This site asks a binder to cover aromatic and aliphatic groups while accommodating the charges scattered among them. The target, a plasmid stabilization protein from Burkholderiales, presents helices and loops where tryptophan, tyrosine and proline lie among arginines, lysines and exposed backbone. The binder is an 89-residue miniprotein that meets this surface with strands and their connecting loops.

Target sequence: MSFSLKVSPAVKQELEQAYNWYAERSDKAAQAFRDEVLAAFDLVAQHPDRFPLWDDLVRRCVLKHYPYSVYYSIDERVVNILAVGHNRRCAGYWKP

Starting binder: MKRYLKIRYIEGLVSIWELEDEDEDEDGEYAAHIIIKDDGTIEPIGMADLKGELVITTKDGEVYTVDVSDLKKLVEIVKKNKEVKAYLR

The two are predicted to dock like this:
């Protein structure tokens, strides 16, 4: 069962910044980062209840090789990608 | 008390994750990276609090003891094995 994904504009900026940071150091690491993020989006869409709640409504999918997490919420059959944030940064900046 | 680690390789990167215990199935919390740059040099990120020796056990049962500062040897072991468990002493 696969949900549709909505990716916020803030996430696009976060991904570009992270990708560029790795690309300045290793093209291979940057490409693997992008691939792992896309795979995580696919996994979250296929198994939206699989990953633990970070707060009451937001779930967190931690990447396997990179210190980033996909933060998302579920609304009916839509997965809203709220952030892709560094694990050592303060999460929740998308909250009202 | 021992600090248990899971150390993974993906192209261009070694990632280090700290486990709460020696349980083999948990992913742990991010601790550090080692970036293998395009020019072949190796850049550690976040490794300041990882000191001493790693006792590394591979899936094949091989055991290595590697000083944390020997980044080339650590990368070589993890790259060959893709994923290893270790503890810090």

All structures and binding effects here are computed, and only experiments could confirm them. Each round makes one or more swaps in the template, the best binder so far.

## Round 1: M47F

Binder Met47 sits in a loop and has no lasting contact with the target. Replacing it with phenylalanine leaves predicted affinity essentially unchanged. The ring does not reach the target either, and the starting binder remains the template.

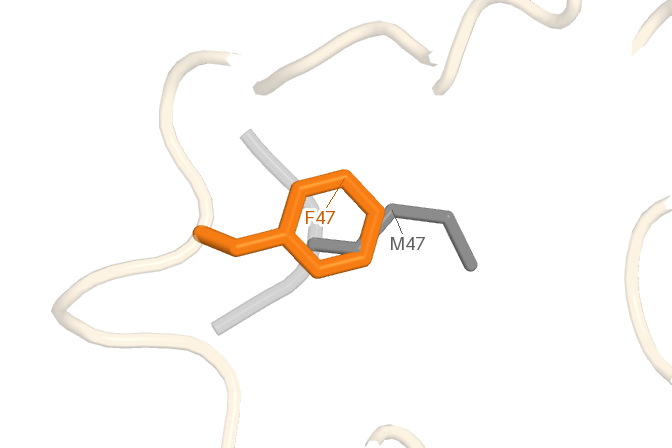
M47F, with the old side chain gray and the new one orange; target residues, blue in these close-ups, are too distant to be drawn here. Only one of the repeated predictions is pictured each time, with dashes for its possible hydrogen bonds; the text follows the consensus of the predictions, so the two can differ.

## Round 2: R8L/K37I

Arg8, on the binder's first strand, lies against target Lys64 and His65 and hydrogen-bonds to the Lys64 backbone, despite the neighboring positive charge. Binder Lys37 only grazes target Arg25 and Ser26. The pair of swaps is predicted to destabilize the complex severely, and no reliable binding geometry emerges. Leucine's side chain cannot donate a hydrogen bond, a plausible cost, but Ile37 may share the blame.

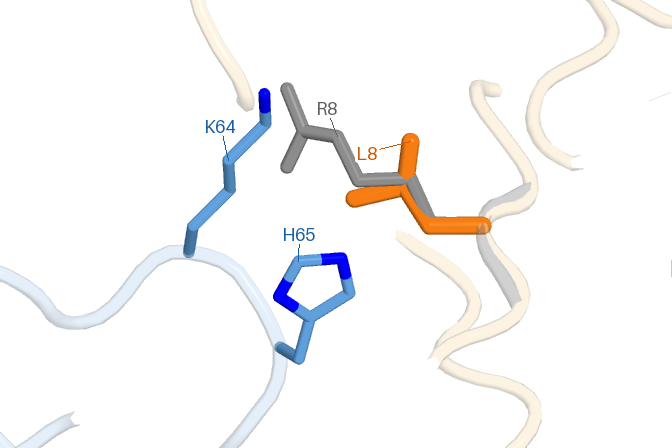
R8L overlaid on the template's pose, beside target Lys64 and His65.

## Round 3: D38E

Binder loop residue Asp38 rests on target Ser26 and hydrogen-bonds to the backbone of Arg25 and Asp27, close to the latter's like charge. Predicted affinity falls with glutamate. Glu38 bonds to the backbone of target Asp27 and Lys28 but gives up Arg25 and Ser26. The extra methylene probably spoils a close fit without relieving the repulsion.

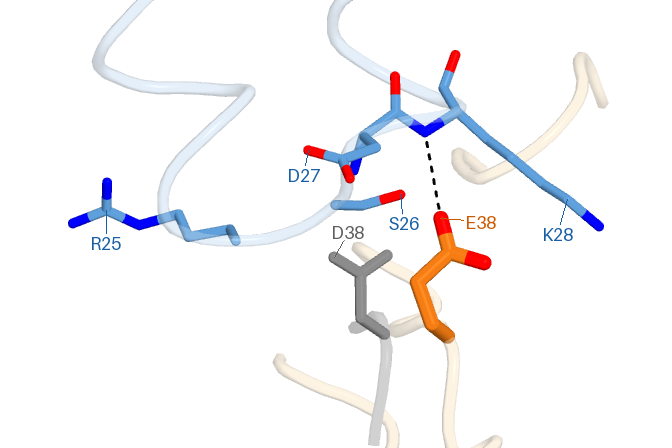
D38E with target Arg25, Ser26, Asp27 and Lys28.

## Round 4: W17V

Trp17, on the binder's second strand, covers target Val62, Lys64, His65 and Tyr66 and hydrogen-bonds to the Lys64 backbone. Valine is disfavored by the calculation. It scarcely reaches Lys64, while binder Ile10 loses target Tyr66 and binder Tyr30 loses target Arg88. A new salt bridge from binder Glu29 to target Arg60 apparently cannot make up for the broad indole surface.

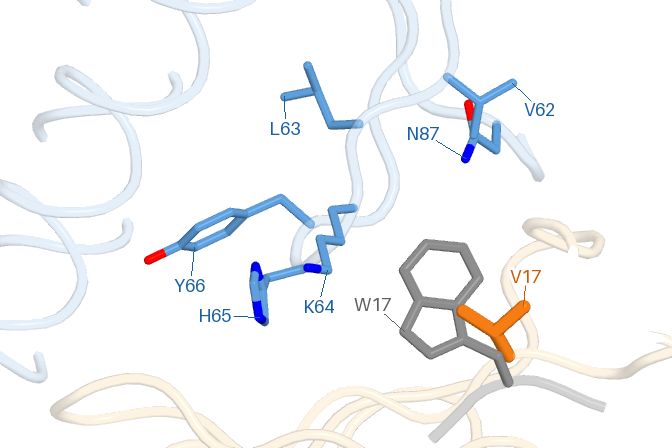
W17V with target Val62 through Tyr66 and Asn87.

## Round 5: L13F/Y30A

On the binder's second and third strands, Leu13 contacts target Tyr66, and Tyr30 lies against target Pro67 and Arg88. Together these swaps are predicted to impair binding. The binder shifts, with Phe13 touching target Tyr22, His65 and Tyr66, while Ala30 merely brushes Pro67, Arg88 and Trp94. Lost packing at position 30 may outweigh the added contacts, though the two effects are not separated.

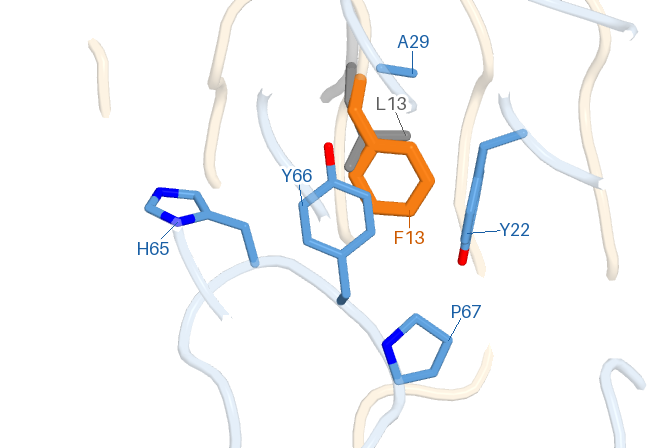
L13F with target Tyr22, Ala29, His65, Tyr66 and Pro67.

## Round 6: I10F/E43R

Ile10, on the binder's first strand, nestles against target Ala32, His65 and Tyr66. Glu43, on the fourth, forms a salt bridge with target Arg25. Predicted affinity falls steeply, and the calculation cannot place the binder with confidence. Phenylalanine may crowd its site, and arginine would turn an attraction into a repulsion; either could be responsible.

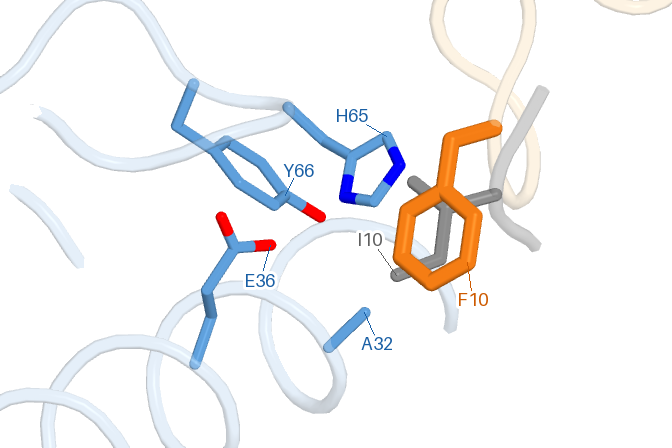
I10F with target Ala32, Glu36, His65 and Tyr66.

## Round 7: H33E

Binder His33, on the third strand, contacts target Tyr22 and Pro67. Glutamate here is predicted to stabilize the complex. It keeps the Pro67 contact and hydrogen-bonds to Tyr22. A carboxylate is a good acceptor for a tyrosine hydroxyl, which may explain the gain, and H33E enters the template.

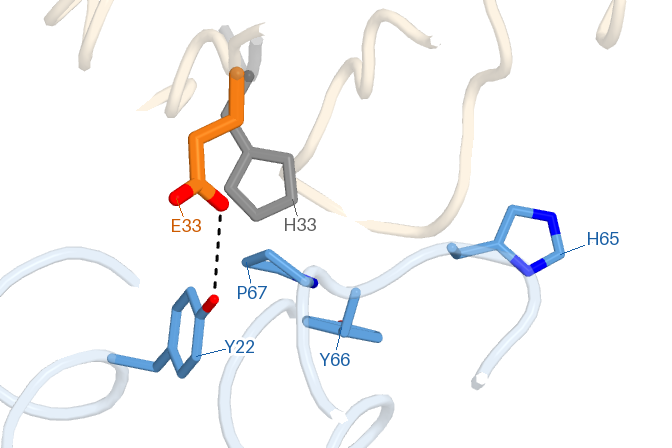
H33E with target Tyr22, His65, Tyr66 and Pro67.

## Round 8: G12D/L13F

Binder Gly12, in a loop, skims target Ser26 and Ala29, while its neighbor Leu13 contacts target Tyr66. The calculation favors the double swap, and both changes are carried forward.

Asp12 lies against target Lys28, and Phe13 spans target Tyr22, Tyr66 and Pro67. Binder Glu11 picks up target Ala32 and binder Tyr30 picks up target His86, although binder Glu33 loses both its contacts. An aromatic ring among the tyrosines and an acid near a lysine both make chemical sense, but neither can be credited alone. The result does suggest that Ala30 was the liability in round 5.

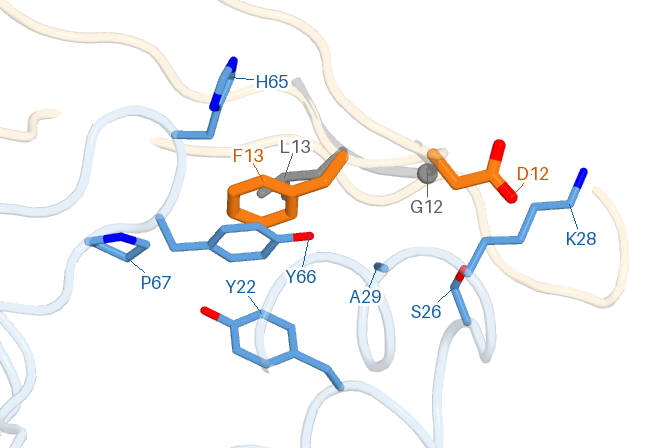
G12D/L13F with target Tyr22, Ser26, Lys28, Ala29, His65, Tyr66 and Pro67.

## Round 9: L19Y/M47F

Neither Leu19, on the binder's second strand, nor loop residue Met47 has a persistent target contact. Swapping both is predicted to boost binding, and they join the template. The new rings also stay clear of the target, though binder Phe13 now reaches target His65. Any effect is presumably indirect. M47F alone was neutral on an earlier template, so Tyr19 or the combination may matter.

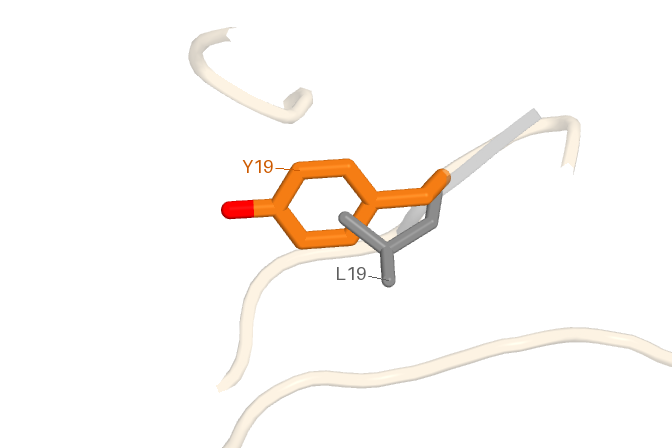
L19Y, with no target residue near enough to draw.

## Round 10: I10N/I36T

Binder Ile10 sits against target Ala32, His65 and Tyr66, while Ile36, on the third strand, now only grazes target Ser26. This combination is predicted to diminish binding sharply.

Asn10 retains only His65, and Thr36 has no stable contact. Binder Ile35 loses target Trp21 and Tyr22, and binder Lys37 trades packing on target Arg25 for a hydrogen bond to its backbone. Binder Asp12 gains a hydrogen bond to target Ser26. These polar gains seem a poor exchange for nonpolar packing in two places.

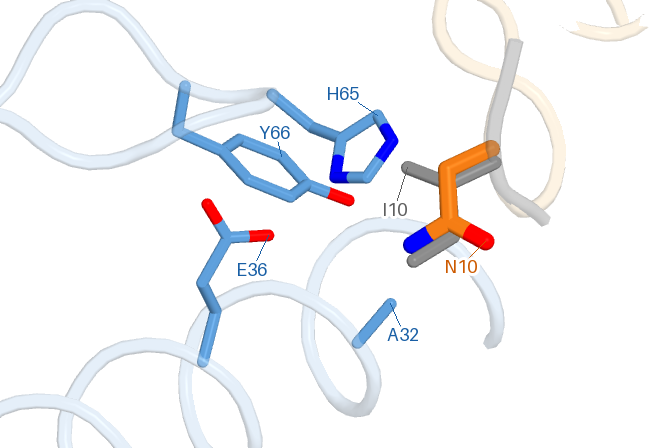
I10N with target Ala32, Glu36, His65 and Tyr66.

## Round 11: I10N/K59S

The swap at Ile10, which contacts target Ala32, His65 and Tyr66, is now paired with one at Lys59, a binder loop residue with no regular target partner. Predicted affinity falls. Ser59 makes no lasting contact and Asn10 again keeps only His65, making position 10 the likelier cause.

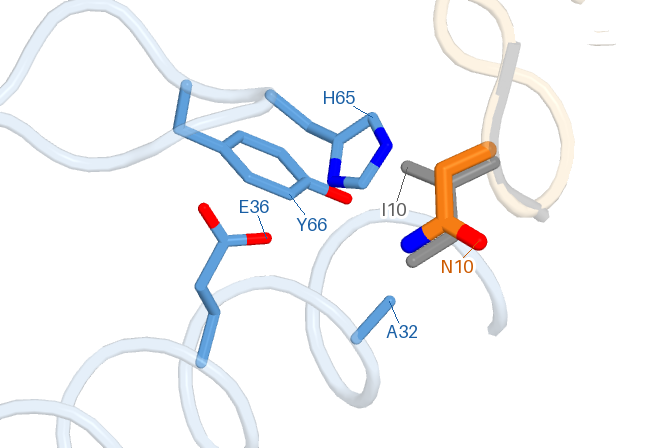
I10N near target Ala32, Glu36, His65 and Tyr66.

## Round 12: I10N/K51E

Binder Lys51 lies in a loop without steady target contact, and is exchanged along with Ile10, the partner of target Ala32, His65 and Tyr66. The variant is strongly disfavored by the calculation. Asn10 holds only His65 and Glu51 gains no partner, so the contacts do not explain why the drop exceeds that of round 11.

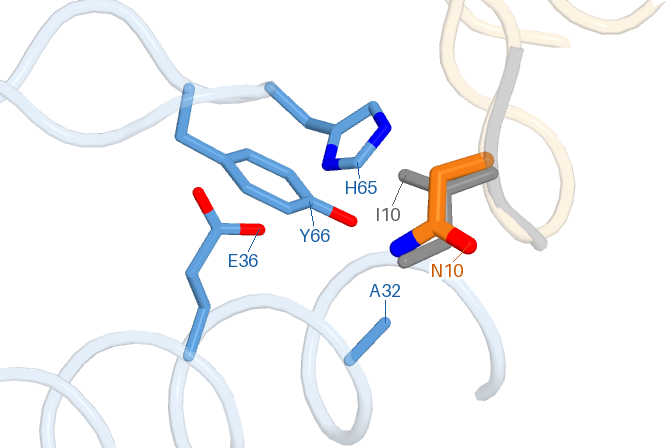
I10N beside target Ala32, Glu36, His65 and Tyr66.

## Round 13: I36T

Binder Ile36, with its glancing contact to target Ser26, is changed on its own. Threonine is predicted to impair binding. It has no persistent contact, and its neighbors suffer: binder Ile35 loses target Trp21, and binder Asp38 loses target Ser26 and its backbone bond to Arg25. New contacts from binder Asp12 to target Ser26 and binder Trp17 to target Pro67 do not compensate. Ile36 probably helps position this stretch of the binder.

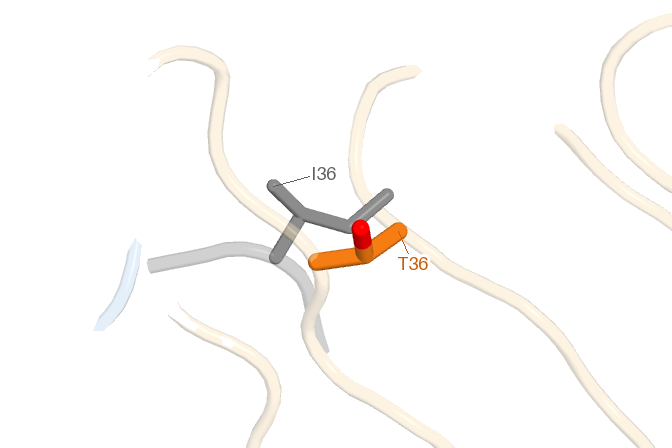
I36T, with no target residue within drawing range.

## Round 14: I10N/I42Y

Ile42, on the binder's fourth strand, makes no sustained target contact, whereas Ile10 touches target Ala32, His65 and Tyr66. Replacing both is predicted to destabilize the complex. Tyr42 adds nothing at the interface, and the retreat of Asn10 to His65 alone is the probable cost.

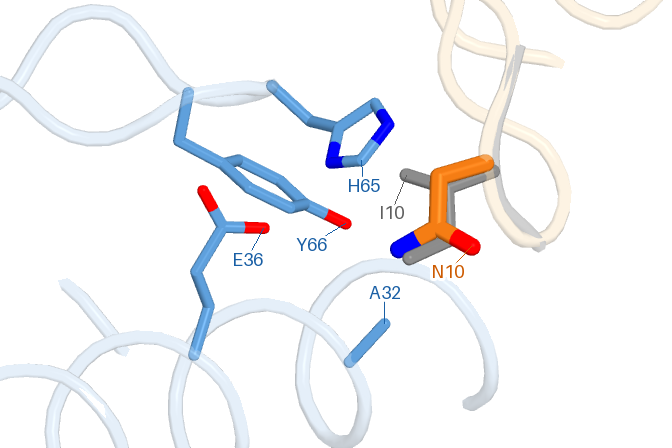
I10N alongside target Ala32, Glu36, His65 and Tyr66.

## Round 15: Y30E/E83I

Binder Tyr30 lies across target Pro67, His86 and Arg88, and Glu83, on the seventh strand, just brushes target Lys64. Predicted affinity holds about level, so the template stays.

Glu30 keeps only Arg88 but forms a salt bridge with it, and Ile83 makes no lasting contact. Peripheral contacts reshuffle, with binder Trp17 gaining target Pro67 and binder Arg8 losing target His65, among others. Charge pairing may offset the missing ring, something alanine could not do in round 5.

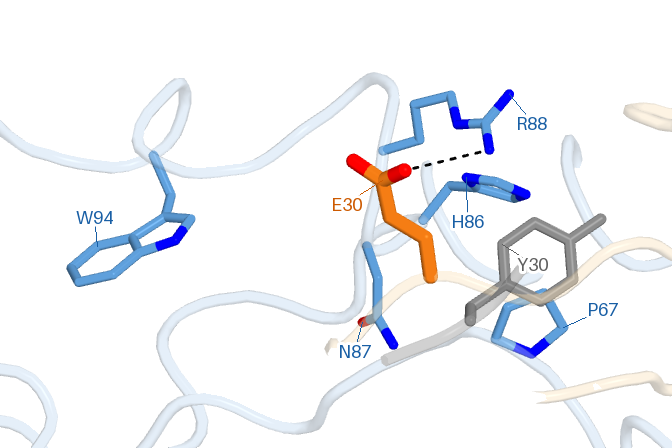
Y30E with target Pro67, His86, Asn87, Arg88 and Trp94.

## Round 16: I35Q/D49V

Ile35, on the binder's third strand, presses against target Trp21, Tyr22 and Arg25; binder loop residue Asp49 has no steady partner on the target. A large loss of binding is predicted, with no dependable pose. A polar amide is likely a poor fit for that aromatic patch, though Val49 could also disturb the binder.

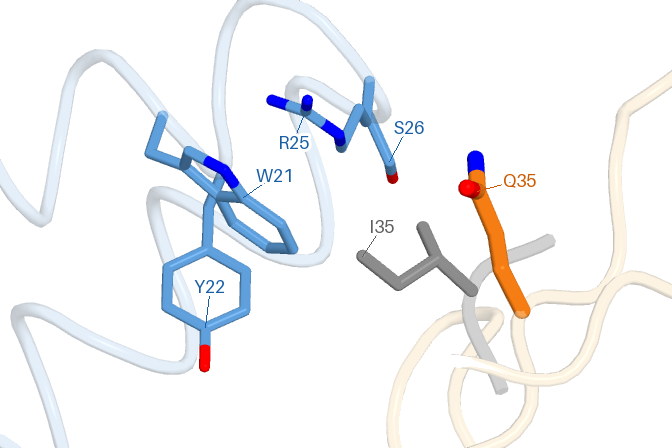
I35Q with target Trp21, Tyr22, Arg25 and Ser26.

## Round 17: I10N

Here the only swap is at binder Ile10, which contacts target Ala32, His65 and Tyr66. Asparagine is predicted to diminish binding. Once more only the His65 contact survives, suggesting that Ala32 and Tyr66 need a nonpolar partner. This swap alone could account for rounds 11 and 14, while the steeper drops in rounds 10 and 12 imply an added cost from I36T and K51E.

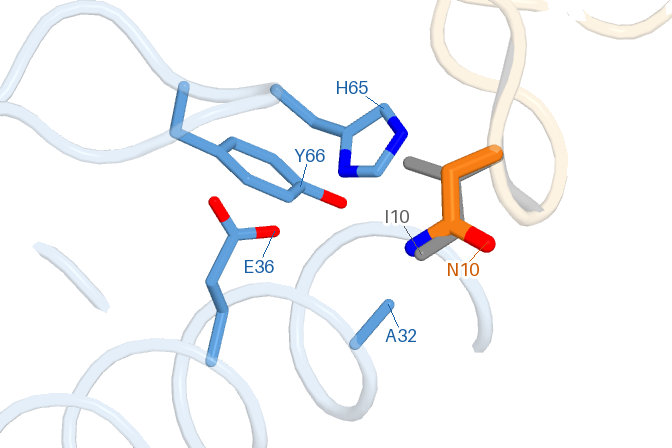
I10N among target Ala32, Glu36, His65 and Tyr66.

## Round 18: S69E

Binder Ser69 occupies a loop with no enduring target contact. The calculation is indifferent to glutamate here. The new charge finds no target partner, and the swap is not carried forward.

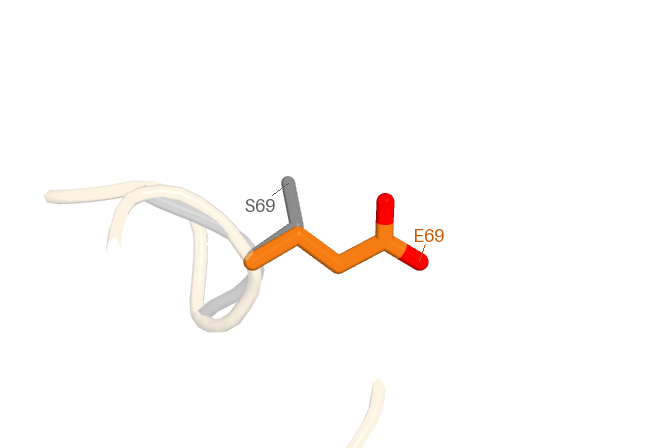
S69E, with no target residue close enough to show.

## Round 19: E43H/E83D

Binder Glu43 forms its salt bridge with target Arg25, while binder Glu83 lightly touches target Lys64. With both swapped, predicted affinity falls. His43 hardly reaches Arg25, Asp83 forms a salt bridge with Lys64, and binder Arg8 loses target His65. The new ion pair seems not to replace the old one, although neither swap is tested alone.

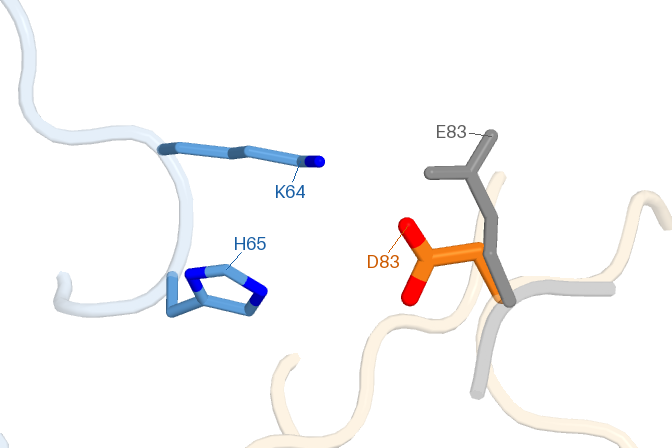
E83D with target Lys64 and His65.

## What the target wants

The best design is the round 9 template, carrying G12D/L13F/L19Y/H33E/M47F. Its modelled interface is confident, and it is predicted to bind far better than the starting binder.

Final binder: MKRYLKIRYIEDFVSIWEYEDEDEDEDGEYAAEIIIKDDGTIEPIGFADLKGELVITTKDGEVYTVDVSDLKKLVEIVKKNKEVKAYLR

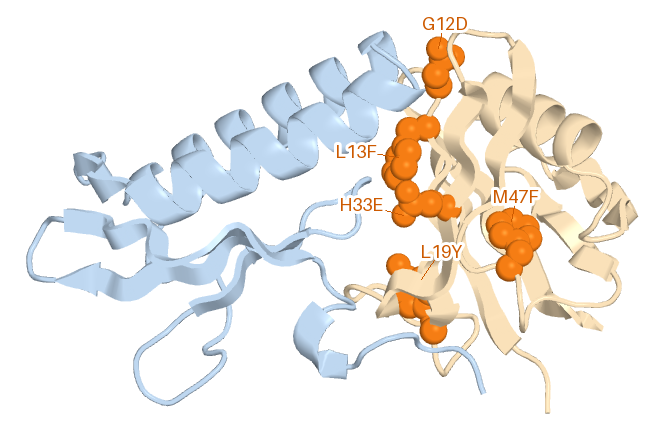
The final complex, with the target pale blue, the binder pale orange and side chains that differ from the start as orange spheres.

The predictions favor nonpolar coverage of two patches. Around target His65 and Tyr66, the binder supplies aliphatic Ile10, aromatic Phe13 and the large ring of Trp17. At target Trp21, it supplies Ile35 and Ile45, with Ile36 apparently supporting them from nearby. Single swaps give the firmest support to Ile10, Trp17 and Ile36.

Around these patches, the predictions favor well-placed polar groups: binder Arg8 at the target's Lys64 backbone, the short Asp38 along target Arg25 to Asp27, and acids at binder positions 12 and 43 near target Lys28 and Arg25. Binder position 30 appears to accept either a ring or an acid that reaches target Arg88. Glutamate is favored over histidine at binder position 33, although its contacts do not persist, and the benefit of the Tyr19/Phe47 pair has no direct explanation.

The calculations argue against shrinking Trp17, making Ile10 or Ile36 polar, and lengthening Asp38. Paired swaps also counsel against removing Arg8 or Glu43, enlarging Ile10 and making Ile35 polar. A new hydrogen bond or salt bridge is no assurance of better predicted binding when existing packing is lost with it.